The target was a bacterial antibiotic biosynthesis monooxygenase with the sequence: MTIDRGILALLEAKPGKGEELAAFLEQGRALAAAEEGTVTWYAFKVSDTTYGIFDTFANEDGRQAHLTGAIPTALGNVAPDLLATDPDIRPVDVIAVK

The starting binder was an antibody Fv with the sequences: VH: QVQLQQSDAELVKPGASVKISCKASGYNFTRNAYHWVKQKPEQGLEWIGYIYPRFDIIKYNEKFKGKATLTADKSSSTAYMQLNSLTSEDSAVYFCKMQYRDYWGQGTTLTVSS VL: DIVMTQSQKFMSTSLGNRVSVTCKASQNIQFLLAWFQQKPGQSPKTLIYSATKRKSGVPDRFTGSGSGTDFTLTINNVQSEDLAEYFCQQFLSYPFTFGGGTKLEIK

The predicted pose of the binder on its target:
């Protein structure tokens, strides 16, 4: 199985909403675990207001299923209250995996 | 100020096609996805599908494949839904909705009458 | 398709009362449910997201509870402006289905 593509999503929380965003991302773990096409999924904190998700896929079908799946939809529901800006969603090519 | 402005109400004959527009203003059109919803008083709300213009992703409710075609024009910040082979069952109010902003368009009333 | 059932199509209550609108999913949808309010001639508005989280600006007399398959929207101290139709919607999987709606009338 070749892991050759991913998505980097950067999430900027509104002032004072970082902890609530982190709790939402924790709930996302179970949703990600149910996604057969998602090989790895990381939710991370950069600072009190900057968070993100990095995930990887073995093929484009897996990436498309994730982009249209439960996590982006749930994020859409919380974003008006939690995010200062729209999510910054970046498709990536994976250069190396160990 | 974020807004979704939909095209005006349409009165059309059976068998025709119609193209409903949903123009986004007040933010970056391509950083969002746009959902379409049908509302009939007796049948409630039905999700038609969505389009994610940045990624050229389109998803349809299987029930609406062949009936609805979703497109987007990035240069005009407008999402479109075309409805084909219209019948009286297509008479409804149609809404567009942003995924990452909690905004709905005002709705477009379609009346299909002979 | 995931079927969302709101068993009461119509409810009538008095000002100041408490009313509960129920929504049942045909399978486990975890927390992936939202509640909407729609007044006549208007677009729907989000009240509750993630089953229990109140959207900013929504009065605290609206509360959401439940998870999995059974969900409830509770309106405490009903006000005249709460006259509306209330819908649930699931976001676990396509198609993102809605409940049939519950119309609240104030007698």

The site comprised a mostly helical stretch from Gln64 to Asp81, a loop and strand from Asp86 to Pro91, and a helical patch around Gln27 and Leu31. Target residues are written without a prefix, while H: and L: mark the binder's heavy and light chains, each numbered sequentially. At the start, CDR-H2 covered Leu67, Thr68 and Ile89, and CDR-H3 reached from Pro72 to Pro87. The light chain met the Gln27 patch and the surface around Thr73, Asn77 and Asp81. All structures were computed, and every binding outcome was inferred from them rather than measured.

The first variant combined H:Tyr52Leu in CDR-H2 with L:Phe31Trp in CDR-L1. The tyrosine had only grazed Ile89, and the phenylalanine had rested against Gln27. Predicted affinity was higher than for the starting design, and this variant became the current lead. H:Leu52 made only marginal contact with Leu67, whereas L:Trp31 spread across Phe24, Gln27, Leu31 and Ala74. The larger ring plausibly covered this mostly nonpolar patch better, although neither mutation was tested alone.

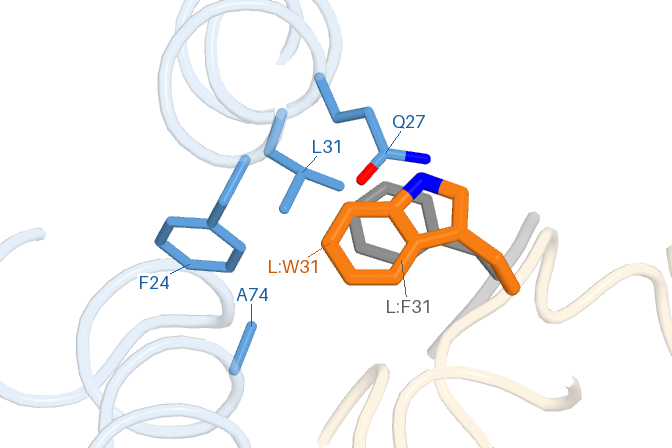
L:Phe31Trp beside Phe24, Gln27, Leu31 and Ala74, with the old side chain in gray, the new one in orange and target residues in blue. The close-ups each come from a single predicted structure, whose polar contacts are dashed; the description keeps to bonds found in a majority of the models.

H:Tyr100Arg replaced a CDR-H3 ring that lay against Leu75, Gly76, Ala79, Pro87 and Ile89. The predicted effect was strongly negative, and the mutation was dropped. The binder could no longer be placed reliably on the target, so its new contacts were unknown. A long, positively charged side chain was probably ill suited to these nonpolar surroundings.

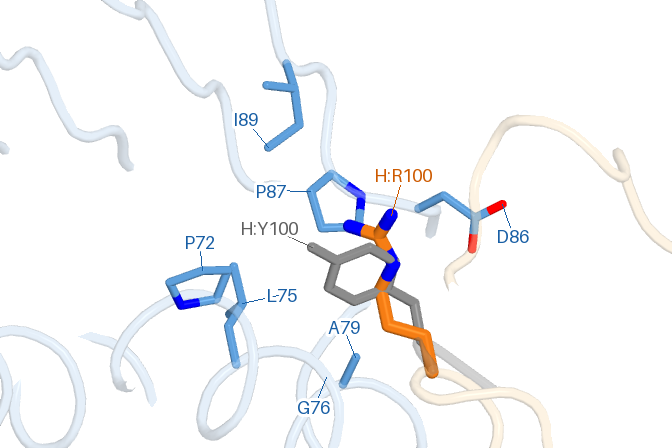
H:Tyr100Arg among Leu75, Gly76, Ala79, Pro87 and Ile89.

In CDR-L3, L:Leu92Ala shortened a side chain that just brushed Ala70. It was predicted to destabilize the complex and was not kept. The alanine had no consistent partner, and contacts of H:Phe55 with Leu67 and H:Lys59 with Thr68 disappeared. Since these losses lay on the other chain, the leucine may have helped to shape its loop or orient the binder.

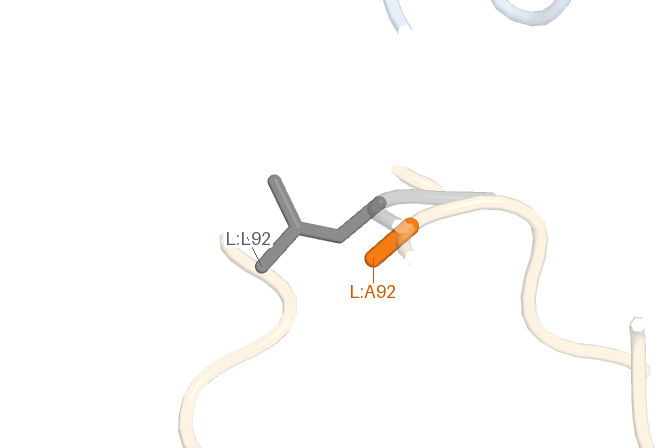
L:Leu92Ala, with no target residue near enough to be drawn.

H:Tyr100Ser and H:Asp102Gly were introduced together in CDR-H3, where the tyrosine covered the surface around Leu75 and Pro87 and the aspartate touched Pro80. Predicted affinity was far lower, so the current lead stood. The serine reached only Gly76, and the glycine made no lasting contact. Hydrogen bonds from H:Arg31 and H:Gln99 to the target backbone were lost, despite gains at Thr68 and Thr73. Reduced packing and a more flexible loop could both have contributed.

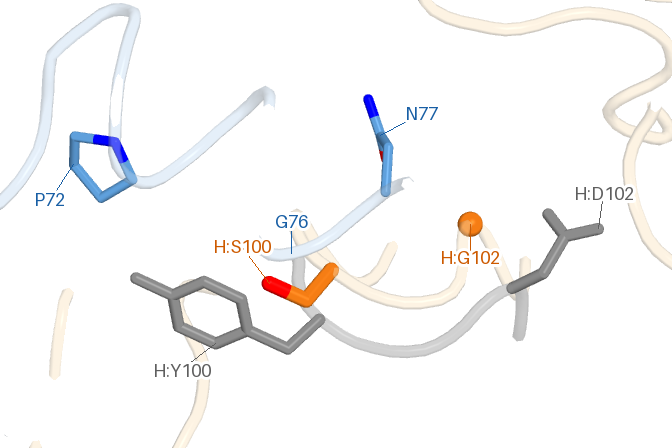
H:Tyr100Ser and H:Asp102Gly near Pro72, Gly76 and Asn77, with the previous binder superimposed on the new pose.

Another variant paired H:Tyr100Ser with L:Leu32Gly, altering the same tyrosine and a CDR-L1 leucine that sat against the target's Leu31. It was expected to be a much weaker binder and was discarded. No dependable binding arrangement emerged. Removing nonpolar bulk from both chains may have left too little to seat the binder, but the serine's own share remained unknown.

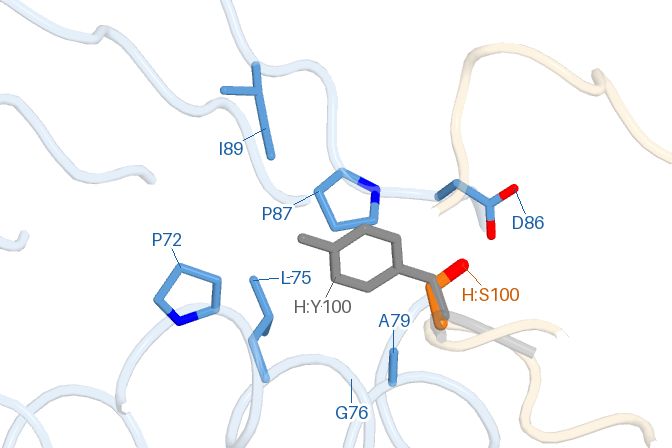
H:Tyr100Ser near Leu75, Gly76, Ala79 and Pro87, with the variant superimposed on the earlier design's pose.

L:Tyr94Thr exchanged a CDR-L3 tyrosine that, in the current lead, scarcely reached Thr68. The mutation was predicted to be helpful and was carried forward. The threonine made no persistent target contact, but H:Tyr50 gained a hydrogen bond to the Thr68 backbone, while H:Tyr27 lost its contacts with Asp86 and H:Lys59 no longer pressed against Thr68. The benefit seemed indirect, perhaps because a smaller residue let CDR-H2 settle differently.

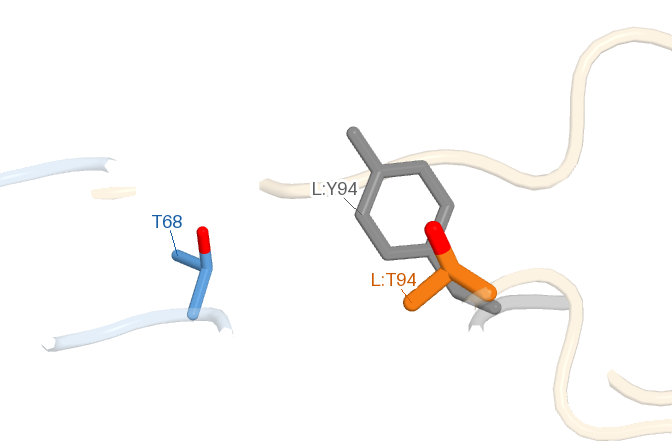
L:Tyr94Thr beside Thr68.

L:Lys55Arg in CDR-L2 came with L:Phe96His in CDR-L3. The lysine had only skimmed Asp81, and the phenylalanine had leaned on Thr73. Together they were predicted to stabilize the complex, and both entered the current lead. L:Arg55 formed a salt bridge with Asp81, lay against Pro80 and donated a hydrogen bond to the Asn77 backbone, while L:His96 stayed on Thr73. Arginine's reach and broad charged group may have outweighed the hydrogen bonding to Asp81 lost by L:Tyr49 and L:Ser56, though the histidine could also have contributed.

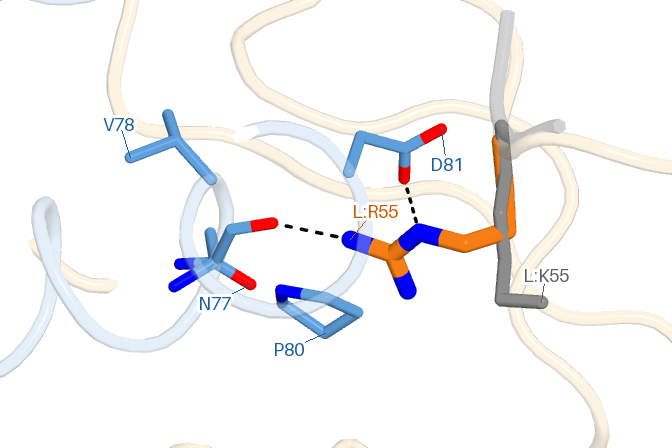
L:Lys55Arg with Asn77, Val78, Pro80 and Asp81.

The next variant carried H:Arg54Ala and L:Gln30Leu. The CDR-H2 arginine had formed a salt bridge with Asp88 and a hydrogen bond to the Ile89 backbone, while the CDR-L1 glutamine lay at the fringe of Ala30 and Leu31. Predicted affinity was essentially unchanged, and the current lead was retained. The alanine lost the arginine's interactions, and the leucine only grazed Leu31. Such polar interactions may yield little net benefit when water can replace them.

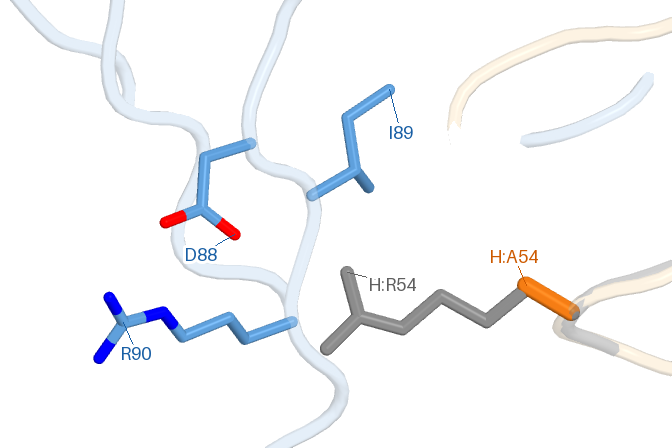
H:Arg54Ala beside Asp88, Ile89 and Arg90.

L:Arg55Asp and L:Phe91Gly changed the arginine that engaged Asn77, Pro80 and Asp81, and a CDR-L3 residue whose ring met Asn77 and whose backbone bonded to Thr73. The pair was predicted to be very harmful and was rejected. L:Asp55 hardly reached Pro80, L:Gly91 only brushed Ala70 and Thr73, and the L:Ser56 backbone lost its hydrogen bond to Asp81. Repulsion from Asp81 and loss of the ring were both plausible causes.

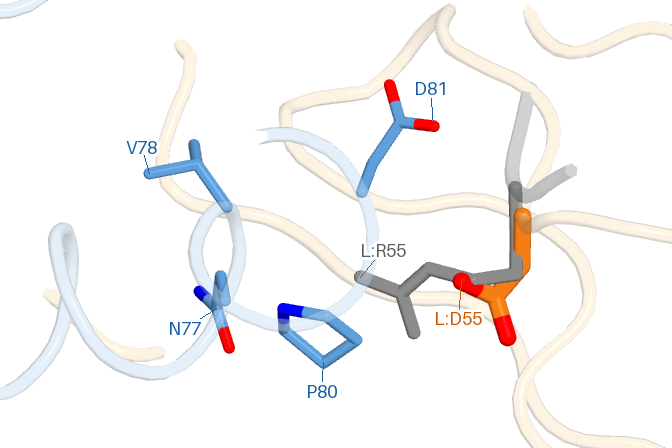
L:Arg55Asp with Asn77, Val78, Pro80 and Asp81.

H:Arg54Asp and H:Arg101Tyr replaced arginines that formed salt bridges with Asp88 and Asp86, respectively. The predicted effect was negative, leaving the current lead in place. H:Asp54 had no stable contact, whereas H:Tyr101 in CDR-H3 stayed against Asp86 and hydrogen-bonded to it and to the Thr85 backbone. These bonds apparently did not compensate for a more negative binder surface facing an acidic segment, although the two mutations could not be separated.

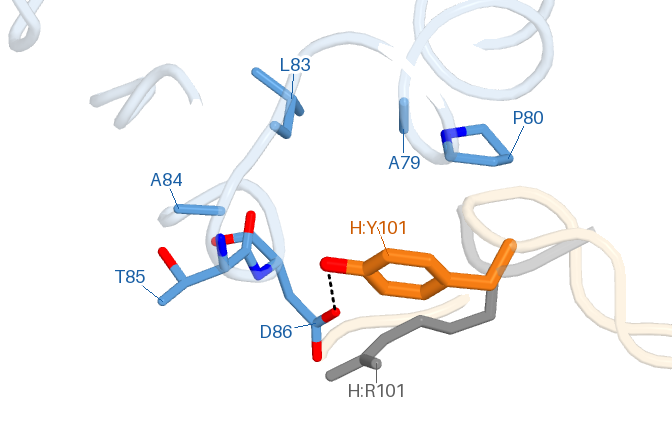
H:Arg101Tyr near Ala79, Pro80, Thr85 and Asp86.

On the light chain, L:Arg54Lys altered a CDR-L2 residue in only glancing contact with Asp81. It was predicted to be harmless but offered no gain and was not adopted. The lysine remained just as peripheral, consistent with a charge-preserving exchange at the rim of the interface.

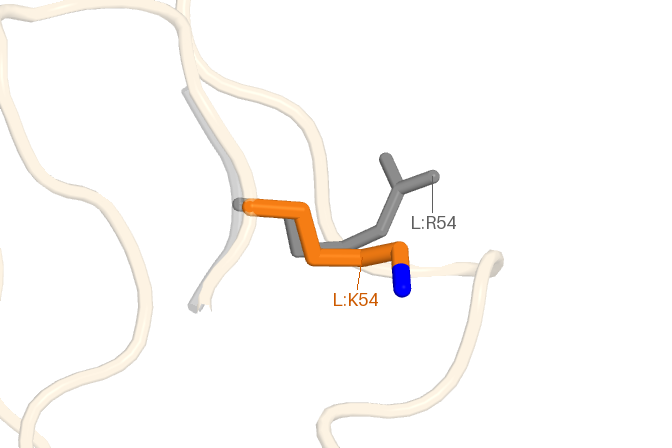
L:Arg54Lys, with no target residue close enough to appear.

H:Arg54Gln changed only the heavy-chain arginine that bonded to Asp88 and the Ile89 backbone. The predicted effect was neutral, and the current lead stayed. Glutamine preserved the backbone hydrogen bond without the salt bridge, suggesting that this charge pair was dispensable.

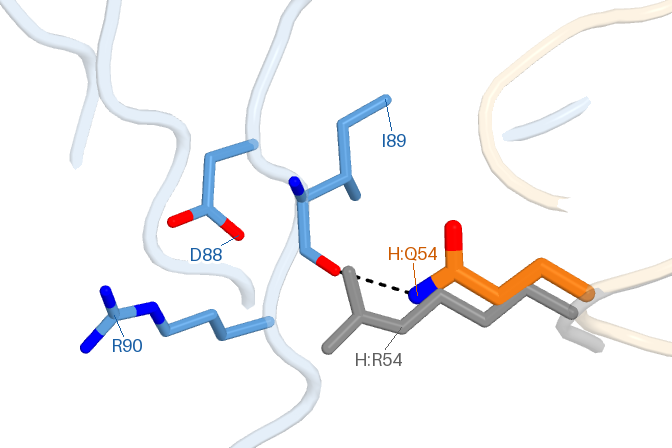
H:Arg54Gln beside Asp88, Ile89 and Arg90.

H:Tyr100Leu placed an aliphatic side chain where the ring had covered Leu75, Gly76, Ala79 and Pro87. The variant was expected to bind about as well as the current lead, which it did not replace. The leucine settled against Asp86 and Pro87, and L:Phe91 gained packing with Thr73, while H:Arg31 lost its salt bridge to Asp88. An aromatic ring therefore appeared unnecessary here.

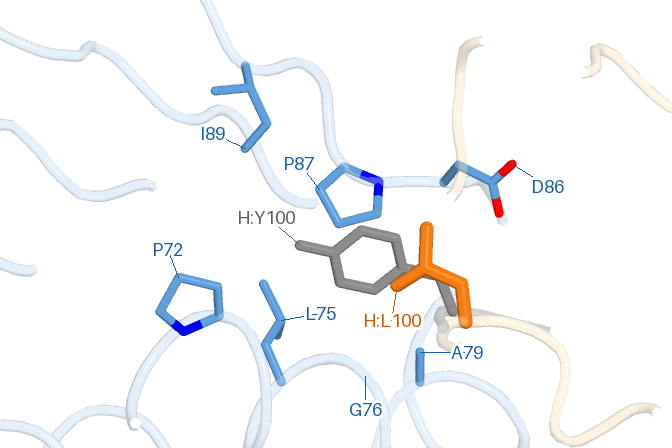
H:Tyr100Leu among Leu75, Gly76, Ala79, Asp86 and Pro87.

With H:Tyr100Asn, the same ring and its mostly nonpolar contacts gave way to a small amide. Predicted affinity was about the same, and the tyrosine was kept. The asparagine packed only against Pro87, and L:Phe91 again moved into contact with Thr73. An uncharged side chain large enough to reach Pro87 may have been sufficient, a reading consistent with the arginine and serine variants as well.

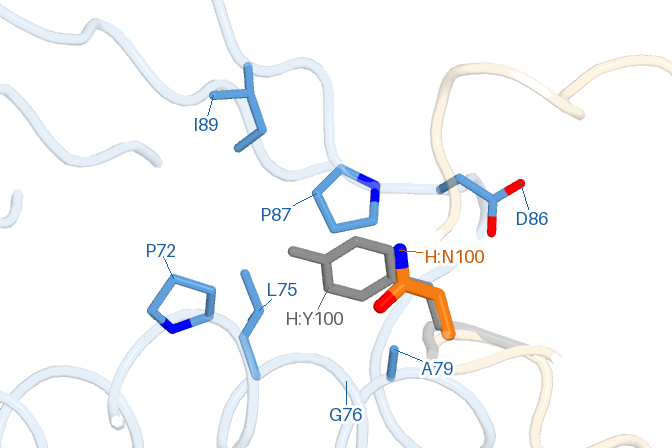
H:Tyr100Asn among Leu75, Gly76, Ala79, Asp86 and Pro87.

L:Arg55Ser shortened the side chain that spanned Asn77, Pro80 and Asp81. This variant was expected to be a weaker binder and was set aside. The serine hydrogen-bonded to Asp81 but reached neither Pro80 nor the Asn77 backbone. Other contacts rearranged, with H:Tyr50 leaving Thr68 and L:Lys53 pairing with Glu20. A short polar group evidently could not stand in for the arginine's broader contact.

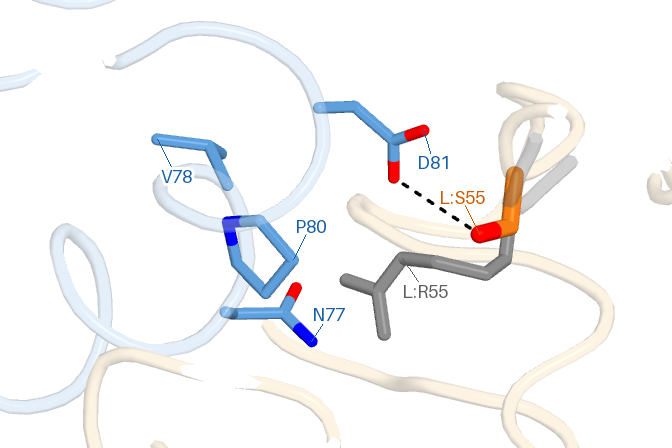
L:Arg55Ser with Asn77, Val78, Pro80 and Asp81.

H:Tyr50Lys was combined with L:Tyr49Phe. The CDR-H2 tyrosine had touched Thr68 and bonded to its backbone, while the light-chain framework tyrosine lay across Asn77, Val78 and Asp81. The pair was predicted neither to stabilize nor to destabilize the complex and was not carried forward. The lysine stayed against Thr68 without the hydrogen bond, and the phenylalanine kept the same partners, suggesting that neither hydroxyl was essential.

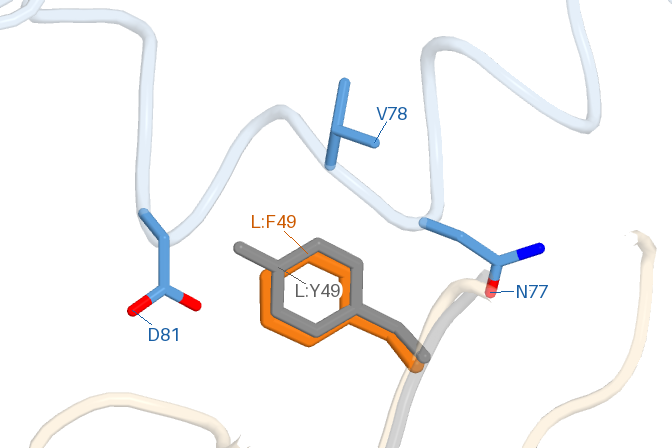
L:Tyr49Phe beside Asn77, Val78 and Asp81.

H:Tyr27Pro and L:Arg55Leu replaced a CDR-H1 tyrosine resting on Asp86 and the arginine at Asn77, Pro80 and Asp81. The combination was predicted to be harmless, without displacing the current lead. The proline had no regular target contact, but the leucine packed against Pro80 and Asp81, and L:Tyr49 and L:Ser56 regained hydrogen bonds to Asp81. Packing on Pro80, with neighbours satisfying the carboxylate, may have substituted for the salt bridge.

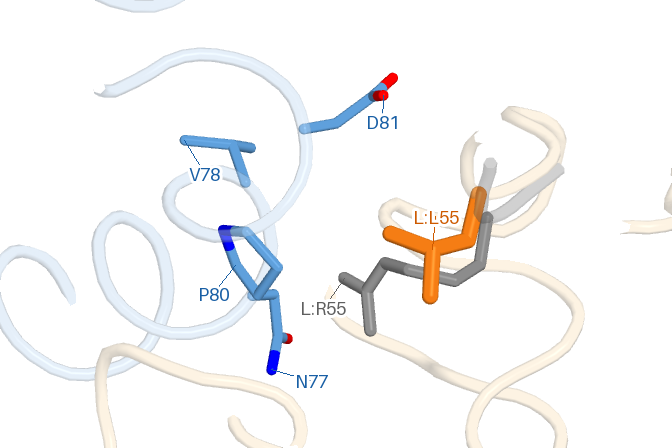
L:Arg55Leu with Asn77, Val78, Pro80 and Asp81.

The best design overall thus carried H:Tyr52Leu, L:Phe31Trp, L:Lys55Arg, L:Tyr94Thr and L:Phe96His. Its predicted affinity was far higher than that of the starting design, and its interface was modelled with confidence.

Its sequences were: VH: QVQLQQSDAELVKPGASVKISCKASGYNFTRNAYHWVKQKPEQGLEWIGYILPRFDIIKYNEKFKGKATLTADKSSSTAYMQLNSLTSEDSAVYFCKMQYRDYWGQGTTLTVSS VL: DIVMTQSQKFMSTSLGNRVSVTCKASQNIQWLLAWFQQKPGQSPKTLIYSATKRRSGVPDRFTGSGSGTDFTLTINNVQSEDLAEYFCQQFLSTPHTFGGGTKLEIK

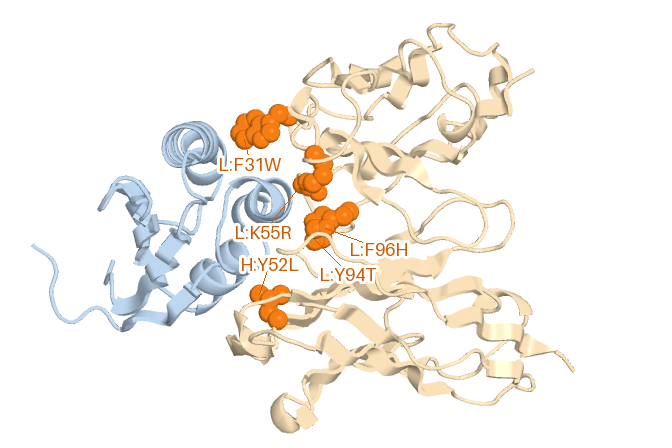
The whole final complex, with the target in pale blue, the binder in pale orange and side chains that differ from the start as orange spheres.

Taken together, the predictions favored a binder that covered the target's nonpolar patches and complemented its acidic residues. At L:55 they favored a side chain able to reach Pro80, either arginine paired with Asp81 or leucine supported by neighbouring hydrogen bonds. At H:100 they accepted uncharged residues that met Pro87, namely tyrosine, leucine or asparagine. A large aromatic at L:31 against Gln27 and Leu31 accompanied a predicted gain, as did H:Leu52 and L:His96, though each arrived in a pair. Threonine was preferred to tyrosine at L:94 on its own. H:Phe55, H:Ile57 and H:Gln99 also carried the modelled interface but were never varied, while the H:Arg54 salt bridge and the hydroxyls of H:Tyr50 and L:Tyr49 appeared optional.

The predictions disfavored arginine at H:100, serine at L:55 and alanine at L:92, even though the leucine there hardly met the target. On the less certain evidence of paired mutations, they also argued against placing aspartate opposite Asp81 or Asp88, giving up the H:Arg101 salt bridge to Asp86, and cutting the packing residues at H:100, H:102, L:32 and L:91 down to serine or glycine.